An isoleucine on a strand of the target, a bacterial ABM domain-containing protein, stood out at this site: the starting nanobody both rested aromatic rings against it and hydrogen-bonded to its backbone.

Target sequence: MFIVANRIPVAVDWQDEFENRFRQRVGQIDQQAGFVSMQILKPVSEGAPYIVFTSWQDEAAFEAWVQSEGFKLSHQNPLPKEAFTGRPMIEKHQVVIST

Starting nanobody: QVQLVESGGGLVQPGGSLRLSCAASGFSFSSYNIFYNGWFRQAPGQGLEAVAAIITSGGSTYYADSVKGRFTISRDNSKNTLYLQMNSLRAEDTAVYYCAAANNYYPERPDFVDYWGQGTLVTVSS

Co-folded model of the target and the binder:
Amino acid sequence: MFIVANRIPVAVDWQDEFENRFRQRVGQIDQQAGFVSMQILKPVSEGAPYIVFTSWQDEAAFEAWVQSEGFKLSHQNPLPKEAFTGRPMIEKHQVVIST
Amino acid sequence: QVQLVESGGGLVQPGGSLRLSCAASGFSFSSYNIFYNGWFRQAPGQGLEAVAAIITSGGSTYYADSVKGRFTISRDNSKNTLYLQMNSLRAEDTAVYYCAAANNYYPERPDFVDYWGQGTLVTVSS
């Protein structure tokens, strides 16, 4: 199982709008072949970013998603510059232990 | 120290071709922590426009609609160099072209770029 964690530092004044966009979005990623799950993680530690945590059957499934029309549509209306306190950072992981 | 150095700019007639290069030092384009590597451009009096990028380690690509079919991005990991082949050039392609790299997949967000080159001028004029 392949994990993509998109770490997004969201300004406090924009956190509700950030979350609302995920709640209101059409489920384009849910229909993607090889998609397993998505979790939106709100930081509880001071200074920590949000994490858009996605699970995939393999890396190829994630790469197909990035090239898809659903991905393009999901990213067409970005939040303005002021919504972010820093740059997003992608981390990729292979699950090696699961219990 | 991370450096991106562009080259290959110059004057070219409409319909002509140029190949831009971006040599990287201080990191590898193929490294785990570099997700995006690509090109932005800025025409006189305009903002930055995303042109083309390699978005994932698997080589997924992005092209602006204005350059699709004319421009080709590629990467030579053994030379740690990113290329932009620009064919069928038009006057509206005149701009300073910047190499960019980031640890994210937002090719249309210059505010999310981690590393910038110094730029290379491309002038398309008869």

Residues are numbered sequentially along each chain, without an antibody scheme. All structures and outcomes here were computed from models of the interface, and none was measured.

That isoleucine, I90, met the binder's F35 in CDR1 and N103 and Y105 in CDR3. CDR2 lay against the target helix bearing V66 and Q67, while the later part of CDR3 covered the target's K81, F84, R87 and P88. Each round made swaps in the parent, the best design up to that point.

## Round 1: S60D, D111K, F112W

Combining S60D in CDR2 with D111K and F112W in CDR3 gave a far poorer predicted binder. In the parent, S60 touched target Q67, D111 touched target K81, and F112 nestled among target F84, R87 and P88. The variant could not be placed reliably. A lysine facing K81 may have been repelled, or tryptophan may have been too bulky, but no swap was isolated.

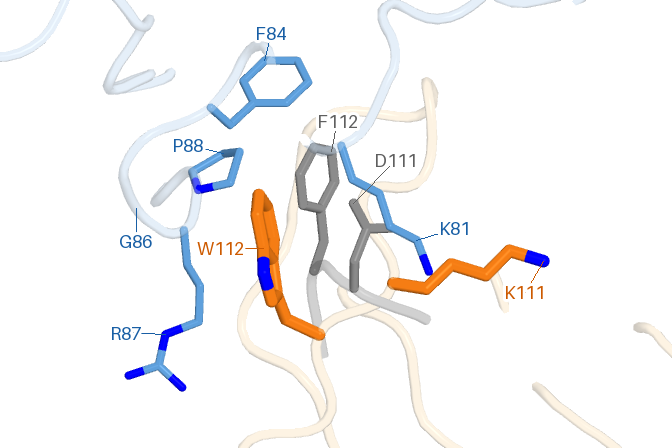
F112W and D111K near target K81, F84, R87 and P88, with old side chains gray, new ones orange and target residues blue. Throughout, dashed lines are the polar contacts of just the one model drawn; the description keeps to bonds found in a majority of the models.

## Round 2: S60T, R109G

S60T with R109G was strongly disfavored by the calculation. The parent's S60 lay against target Q67, and R109 in CDR3 hydrogen-bonded to the backbone of target L79. Threonine adds a branch near the backbone, while glycine removes a side chain and loosens a loop. With no dependable model of the complex, it was unclear which mattered.

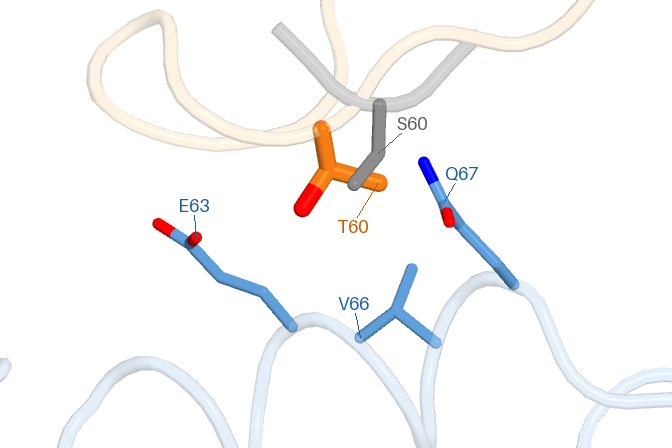
S60T beside target E63, V66 and Q67.

## Round 3: G58K, S60R, V113W

G58K and S60R in CDR2, together with V113W in CDR3, were predicted to be very damaging. G58 had lacked a steady partner, S60 had met target Q67, and V113 had only grazed target R87. All three swaps added considerable bulk, so crowding is plausible, though no trustworthy pose emerged to show it.

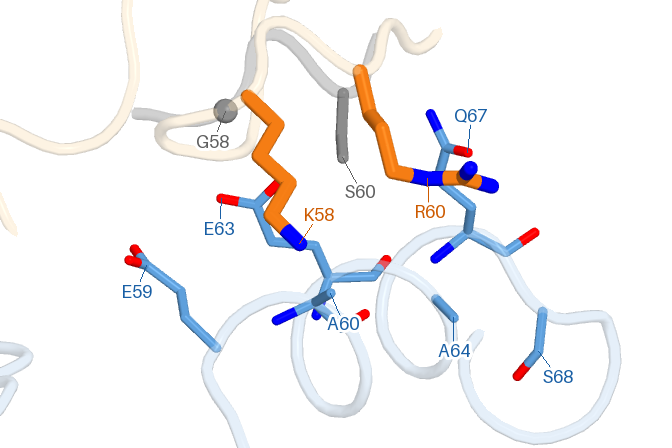
S60R and G58K, laid onto the parent's pose, near target E59, E63 and Q67.

## Round 4: F35Y, R109T, D114E

The calculation heavily disfavored F35Y, R109T and D114E as a set. These swaps put a hydroxyl on the ring touching target F62 and I90, shortened the residue bonded to the backbone of target L79, and lengthened the acid paired with target R87. Even conservative changes can upset a close fit, but the variant's placement was too uncertain to assign blame.

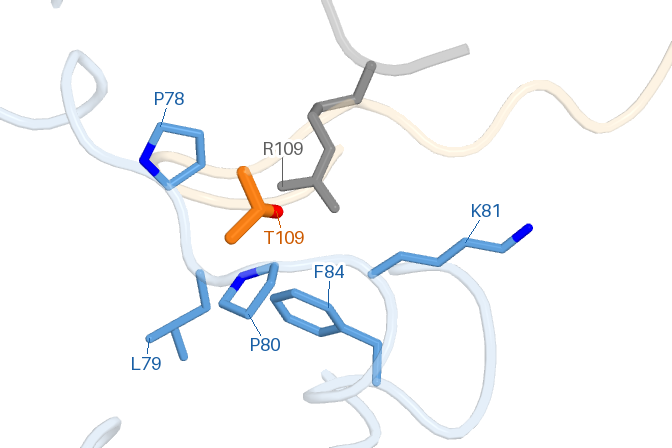
R109T, laid onto the parent's pose, near target P78, L79 and K81.

## Round 5: F35I, D111Q

F35I with D111Q made a poorer predicted binder. The binder's I35 still touched target I90 but no longer reached F62, whereas Q111 stayed against target K81 without the aspartate's charge. A new contact between binder Y106 and target F84 did not compensate. Either the shorter hydrophobic reach or the missing charge could explain the decline.

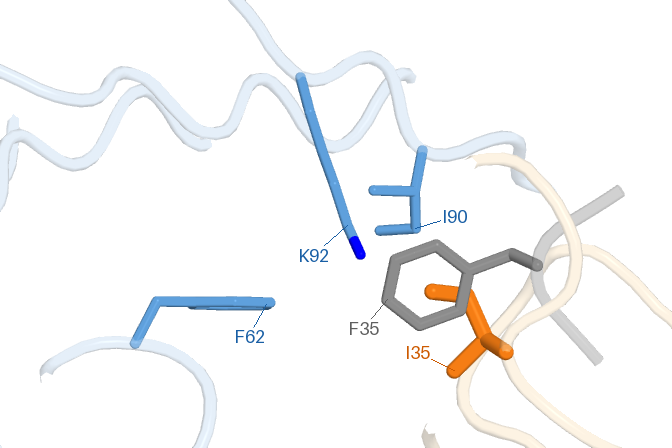
F35I with target F62, I90 and K92.

## Round 6: G58A, N104I

G58A in CDR2 and N104I in CDR3 were together predicted to be severely damaging. The parent's N104 sat against target P88 and hydrogen-bonded to its backbone, a bond that an isoleucine side chain cannot make. G58 had no regular contact, although glycine can matter for loop shape. No convincing complex was obtained, and the starting design remained the parent.

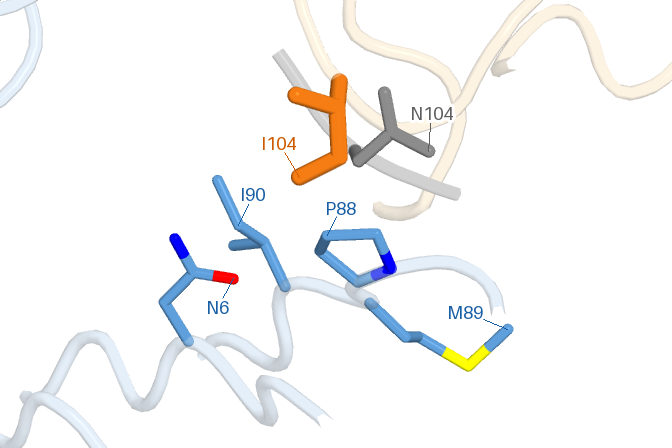
N104I near target N6, P88, M89 and I90.

## Round 7: Y105M

Y105M alone, in CDR3, produced a better predicted binder and was carried forward. Tyrosine had hydrogen-bonded to target N6 and leaned on F71, H75 and I90. Methionine instead fitted against N6, F62, F71 and I90. Its flexible, nonpolar chain may have suited this largely hydrophobic pocket better than a rigid ring, even though the N6 bond disappeared, as did the bond from binder N104 to target P88.

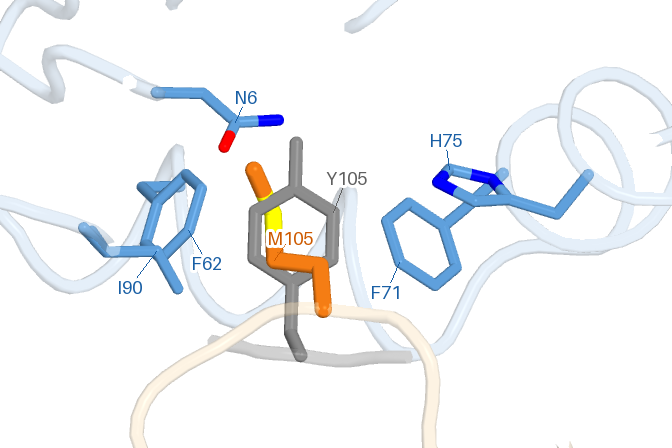
Y105M among target N6, F62, F71, H75 and I90.

## Round 8: N104H

The neighboring swap N104H was strongly disfavored by the calculation. Histidine touched target P88 just as asparagine had. Elsewhere, binder R109 gained contact with target P78, and binder F112 lost it with target R87. These small shifts do not explain so large a fall.

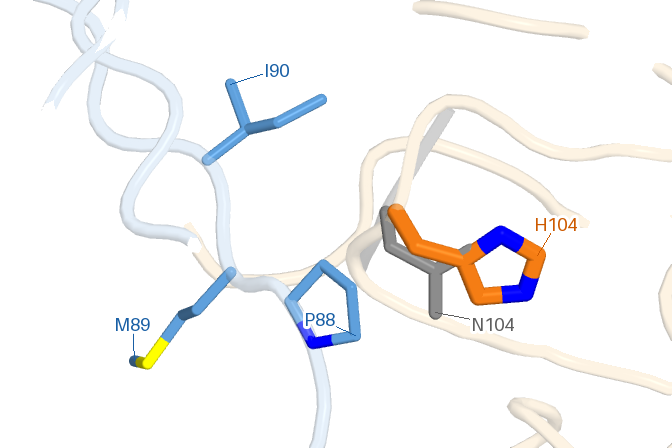
N104H beside target P88, M89 and I90.

## Round 9: S57K

S57K in CDR2 was favored by the calculation and joined M105 in the parent. The serine, initially bonded to target K92, had by now settled against target E63, and lysine kept that partner. A positive charge probably suited this acidic stretch of helix, although no salt bridge appeared in this round.

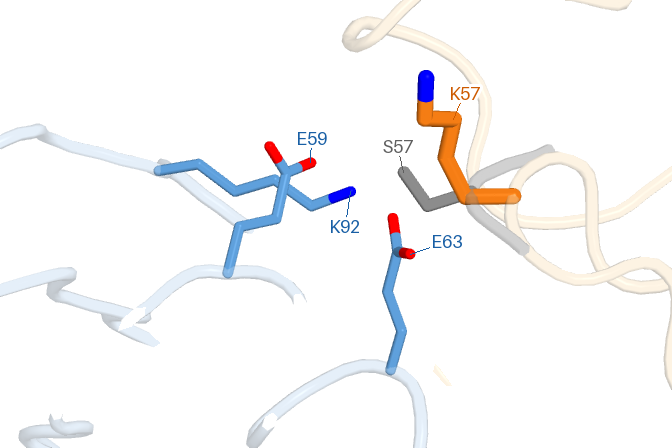
S57K near target E59, E63 and K92.

## Round 10: M105Y

The reversion M105Y gave a poorer predicted binder. Tyrosine touched the same target residues as methionine, namely N6, F62, F71, H75 and I90, but a backbone hydrogen bond with H75 was lost. Other CDR3 residues picked up contacts, while binder S60 left target Q67. The result agreed with round 7, suggesting that how the pocket was filled mattered more than which residues were touched.

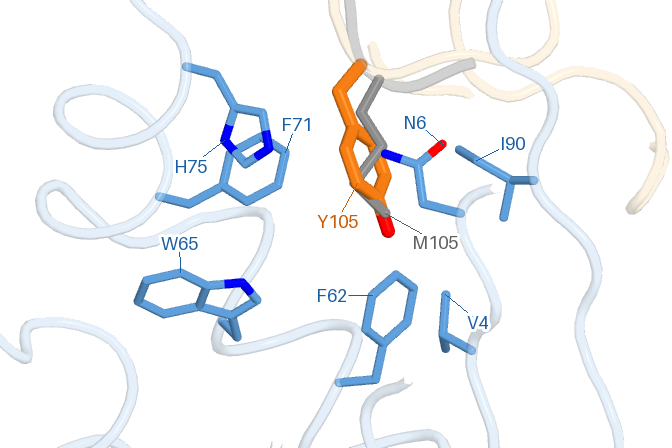
M105Y amid target N6, F62, F71, H75 and I90.

## Round 11: N103F, R109D

N103F and R109D, both in CDR3, were predicted to be highly damaging. The parent's N103 paired backbone to backbone with target I90 and also bonded to that backbone through its side chain. R109 touched target P78 and bonded to the backbone of L79. Neither new side chain could donate such a hydrogen bond, and the variant found no reliable position.

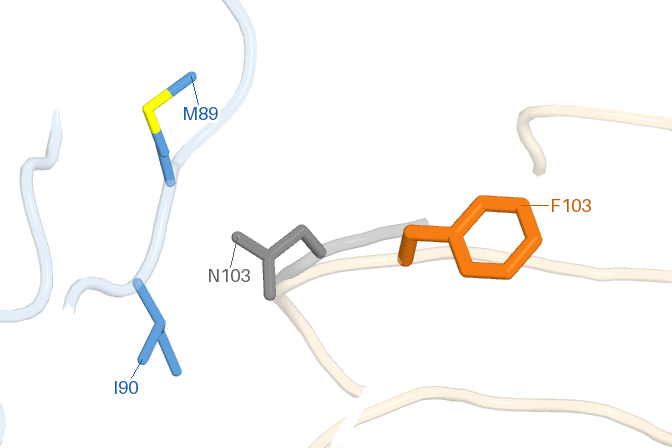
N103F beside target M89 and I90.

## Round 12: N103L

N103L by itself yielded a far poorer predicted binder. Leucine is close to asparagine in size but lacks the amide that bonded to the backbone of target I90, and the modelled complex became uncertain. Because this swap stood alone, it suggests that the amide helped hold CDR3 against the target strand.

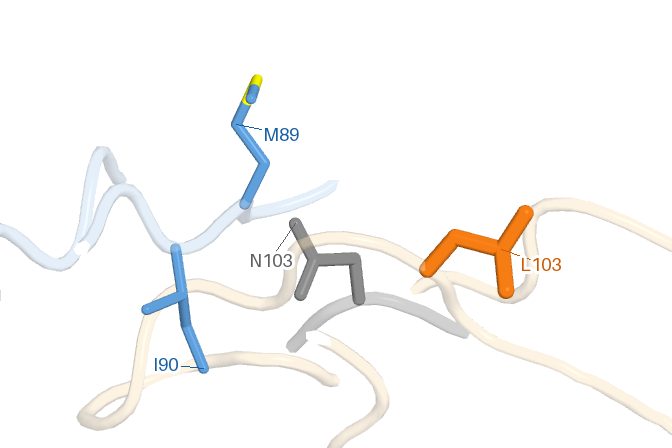
N103L, laid onto the parent's pose, by target M89 and I90.

## Round 13: M105E, E108R

The calculation sharply disfavored the CDR3 pair M105E and E108R. M105 had filled the pocket around target F62, F71 and I90, while E108 had just brushed target H75. The binder adopted a different pose, in which neither new residue held a consistent contact. The cost of burying a charge at position 105 is a likely cause, though it was not tested alone.

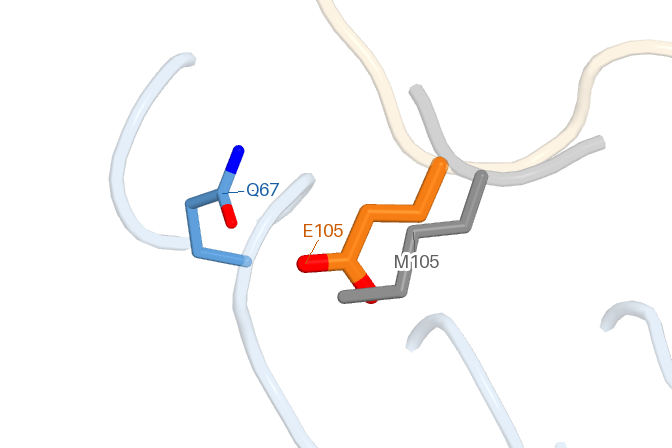
M105E near target Q67, with the parent laid onto the new pose.

## Round 14: V113I

V113I in CDR3 was predicted to be damaging. Both side chains only skimmed target R87. Farther away, binder G58 and S60 gained hydrogen bonds to target E63 and Q67, while binder F35 and K57 lost touch with target F71 and E63, respectively. The local contacts offered no explanation, and valine stayed.

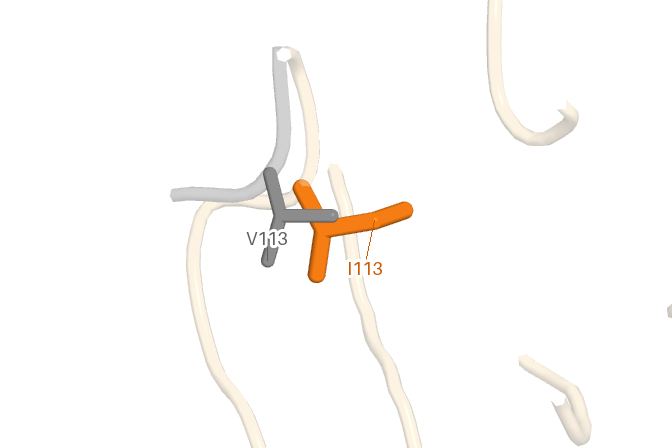
V113I, with no target residue close enough to be drawn.

## Round 15: Y32N, N103D, Y106L

Y32N in CDR1, with N103D and Y106L in CDR3, made a much poorer predicted binder. In the parent, Y32 hydrogen-bonded to target E59, and Y106 bonded to target N6 while resting on H75 and P88. Both rings were removed, along with the N103 amide that served target I90, and no credible pose remained. The amide loss echoed round 12, but any of the swaps could have contributed.

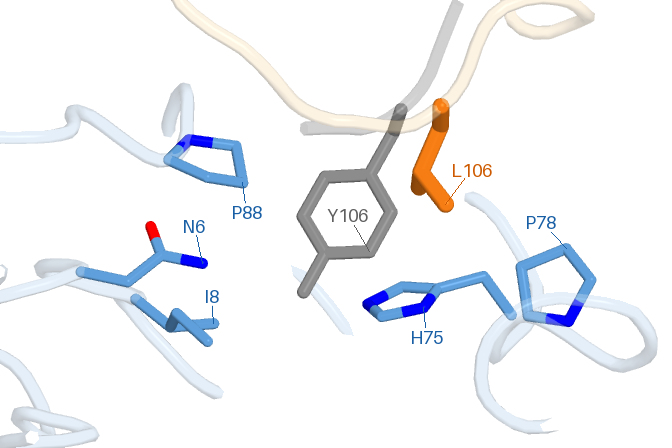
Y106L near target N6, H75, P78 and P88.

## Round 16: T56G, E108R

T56G in CDR2 with E108R in CDR3 was predicted to be advantageous, and both were kept. T56 had no steady contact in this parent, and glycine lightly touched target E63 and V66. R108 lay against target Q76, where glutamate had merely grazed H75.

Binder K57 gained a salt bridge to target E59 and a backbone hydrogen bond with E63. Binder N103 also settled against target I90, although binder I55 left target V66. Glycine may have let CDR2 reseat on the helix, but the credit belongs to the pair.

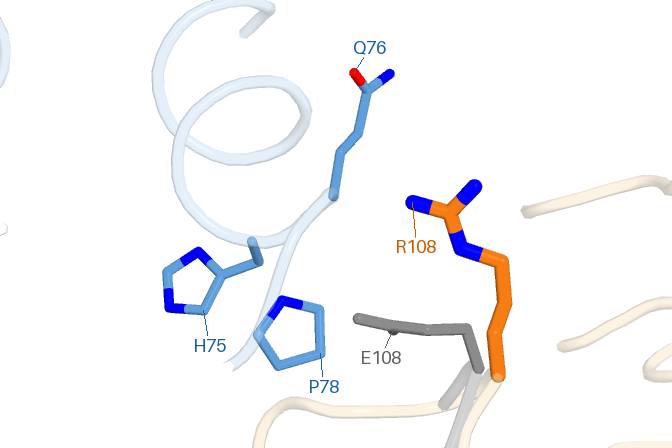
E108R beside target H75, Q76 and P78.

## Round 17: S30I, Y32D, R109E

S30I and Y32D in CDR1, plus R109E in CDR3, gave a better predicted binder, which became the parent. Position 30 had no stable contact before or after. D32 gave up tyrosine's hydrogen bond to target E59 for a salt bridge with K92, despite lying near E59's like charge. E109 lay against target K81 in place of arginine's contacts with P78 and L79.

Hydrogen bonds also appeared from binder T61 to target K72 and from binder R108 to the backbone of target Q76, and binder Y106 reached target F84. Placing acids near the target's lysines plausibly helped, though the swaps were not separated.

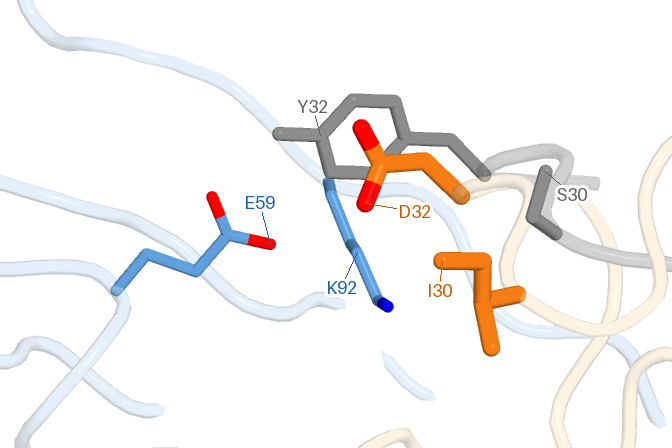
Y32D and S30I with target E59 and K92.

## Round 18: I55L, M105Y, E109R

I55L in CDR2, with the reversions M105Y and E109R, was strongly disfavored by the calculation. L55 kept the backbone hydrogen bond with target Q67. Y105 retained target F71 and I90 but exchanged N6 and H75 for F62 and V66, and R109 returned from target K81 to P78 and L79.

Binder Y106 moved from target F84 to H75, binder F35 lost target F62, and the salt bridge between binder D111 and target K81 broke. Tyrosine had already fared worse at position 105, but its share of this larger loss is unknown.

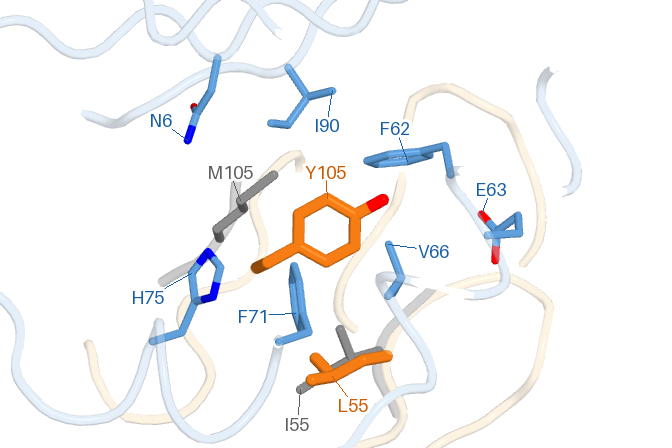
M105Y and I55L with target N6, F62, V66, F71, H75 and I90.

## The resulting design

The round 17 design was the best overall and a far better predicted binder than the start, with a confidently modelled interface. It carried S30I, Y32D, T56G, S57K, Y105M, E108R and R109E.

Final sequence: QVQLVESGGGLVQPGGSLRLSCAASGFSFISDNIFYNGWFRQAPGQGLEAVAAIIGKGGSTYYADSVKGRFTISRDNSKNTLYLQMNSLRAEDTAVYYCAAANNMYPREPDFVDYWGQGTLVTVSS

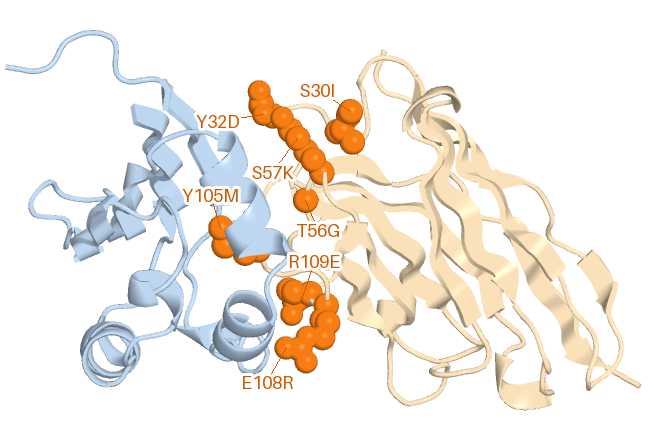
The whole final complex, with the target pale blue, the binder pale orange and side chains that differ from the start as orange spheres.

## What the predictions favored

The predictions favored a binder anchored around target I90. That meant asparagine at binder position 103 to bond to the strand, asparagine at 104 against target P88, and flexible, nonpolar methionine at 105 beside target F71 and H75. Single swaps supported each of these choices. Aromatic rings at binder positions 35, 106 and 112 covered the surrounding hydrophobic surface, although they were only ever changed alongside other residues.

Around that core, the favored design matched the target's charges: binder K57 with target E59 and E63, binder D32 with target K92, binder E109 and D111 with target K81, and binder D114 with target R87. Of these, only K57 was tested alone. CDR2 met the helix largely through backbone hydrogen bonds, with small residues at 56 and 58 to 60.

The calculations argued most directly against leucine at 103, histidine at 104, tyrosine at 105 and isoleucine at 113. With less certainty, since the swaps came in groups, they also argued against a charge at 105, added bulk at 58 or 60, and removal of the acid at 111.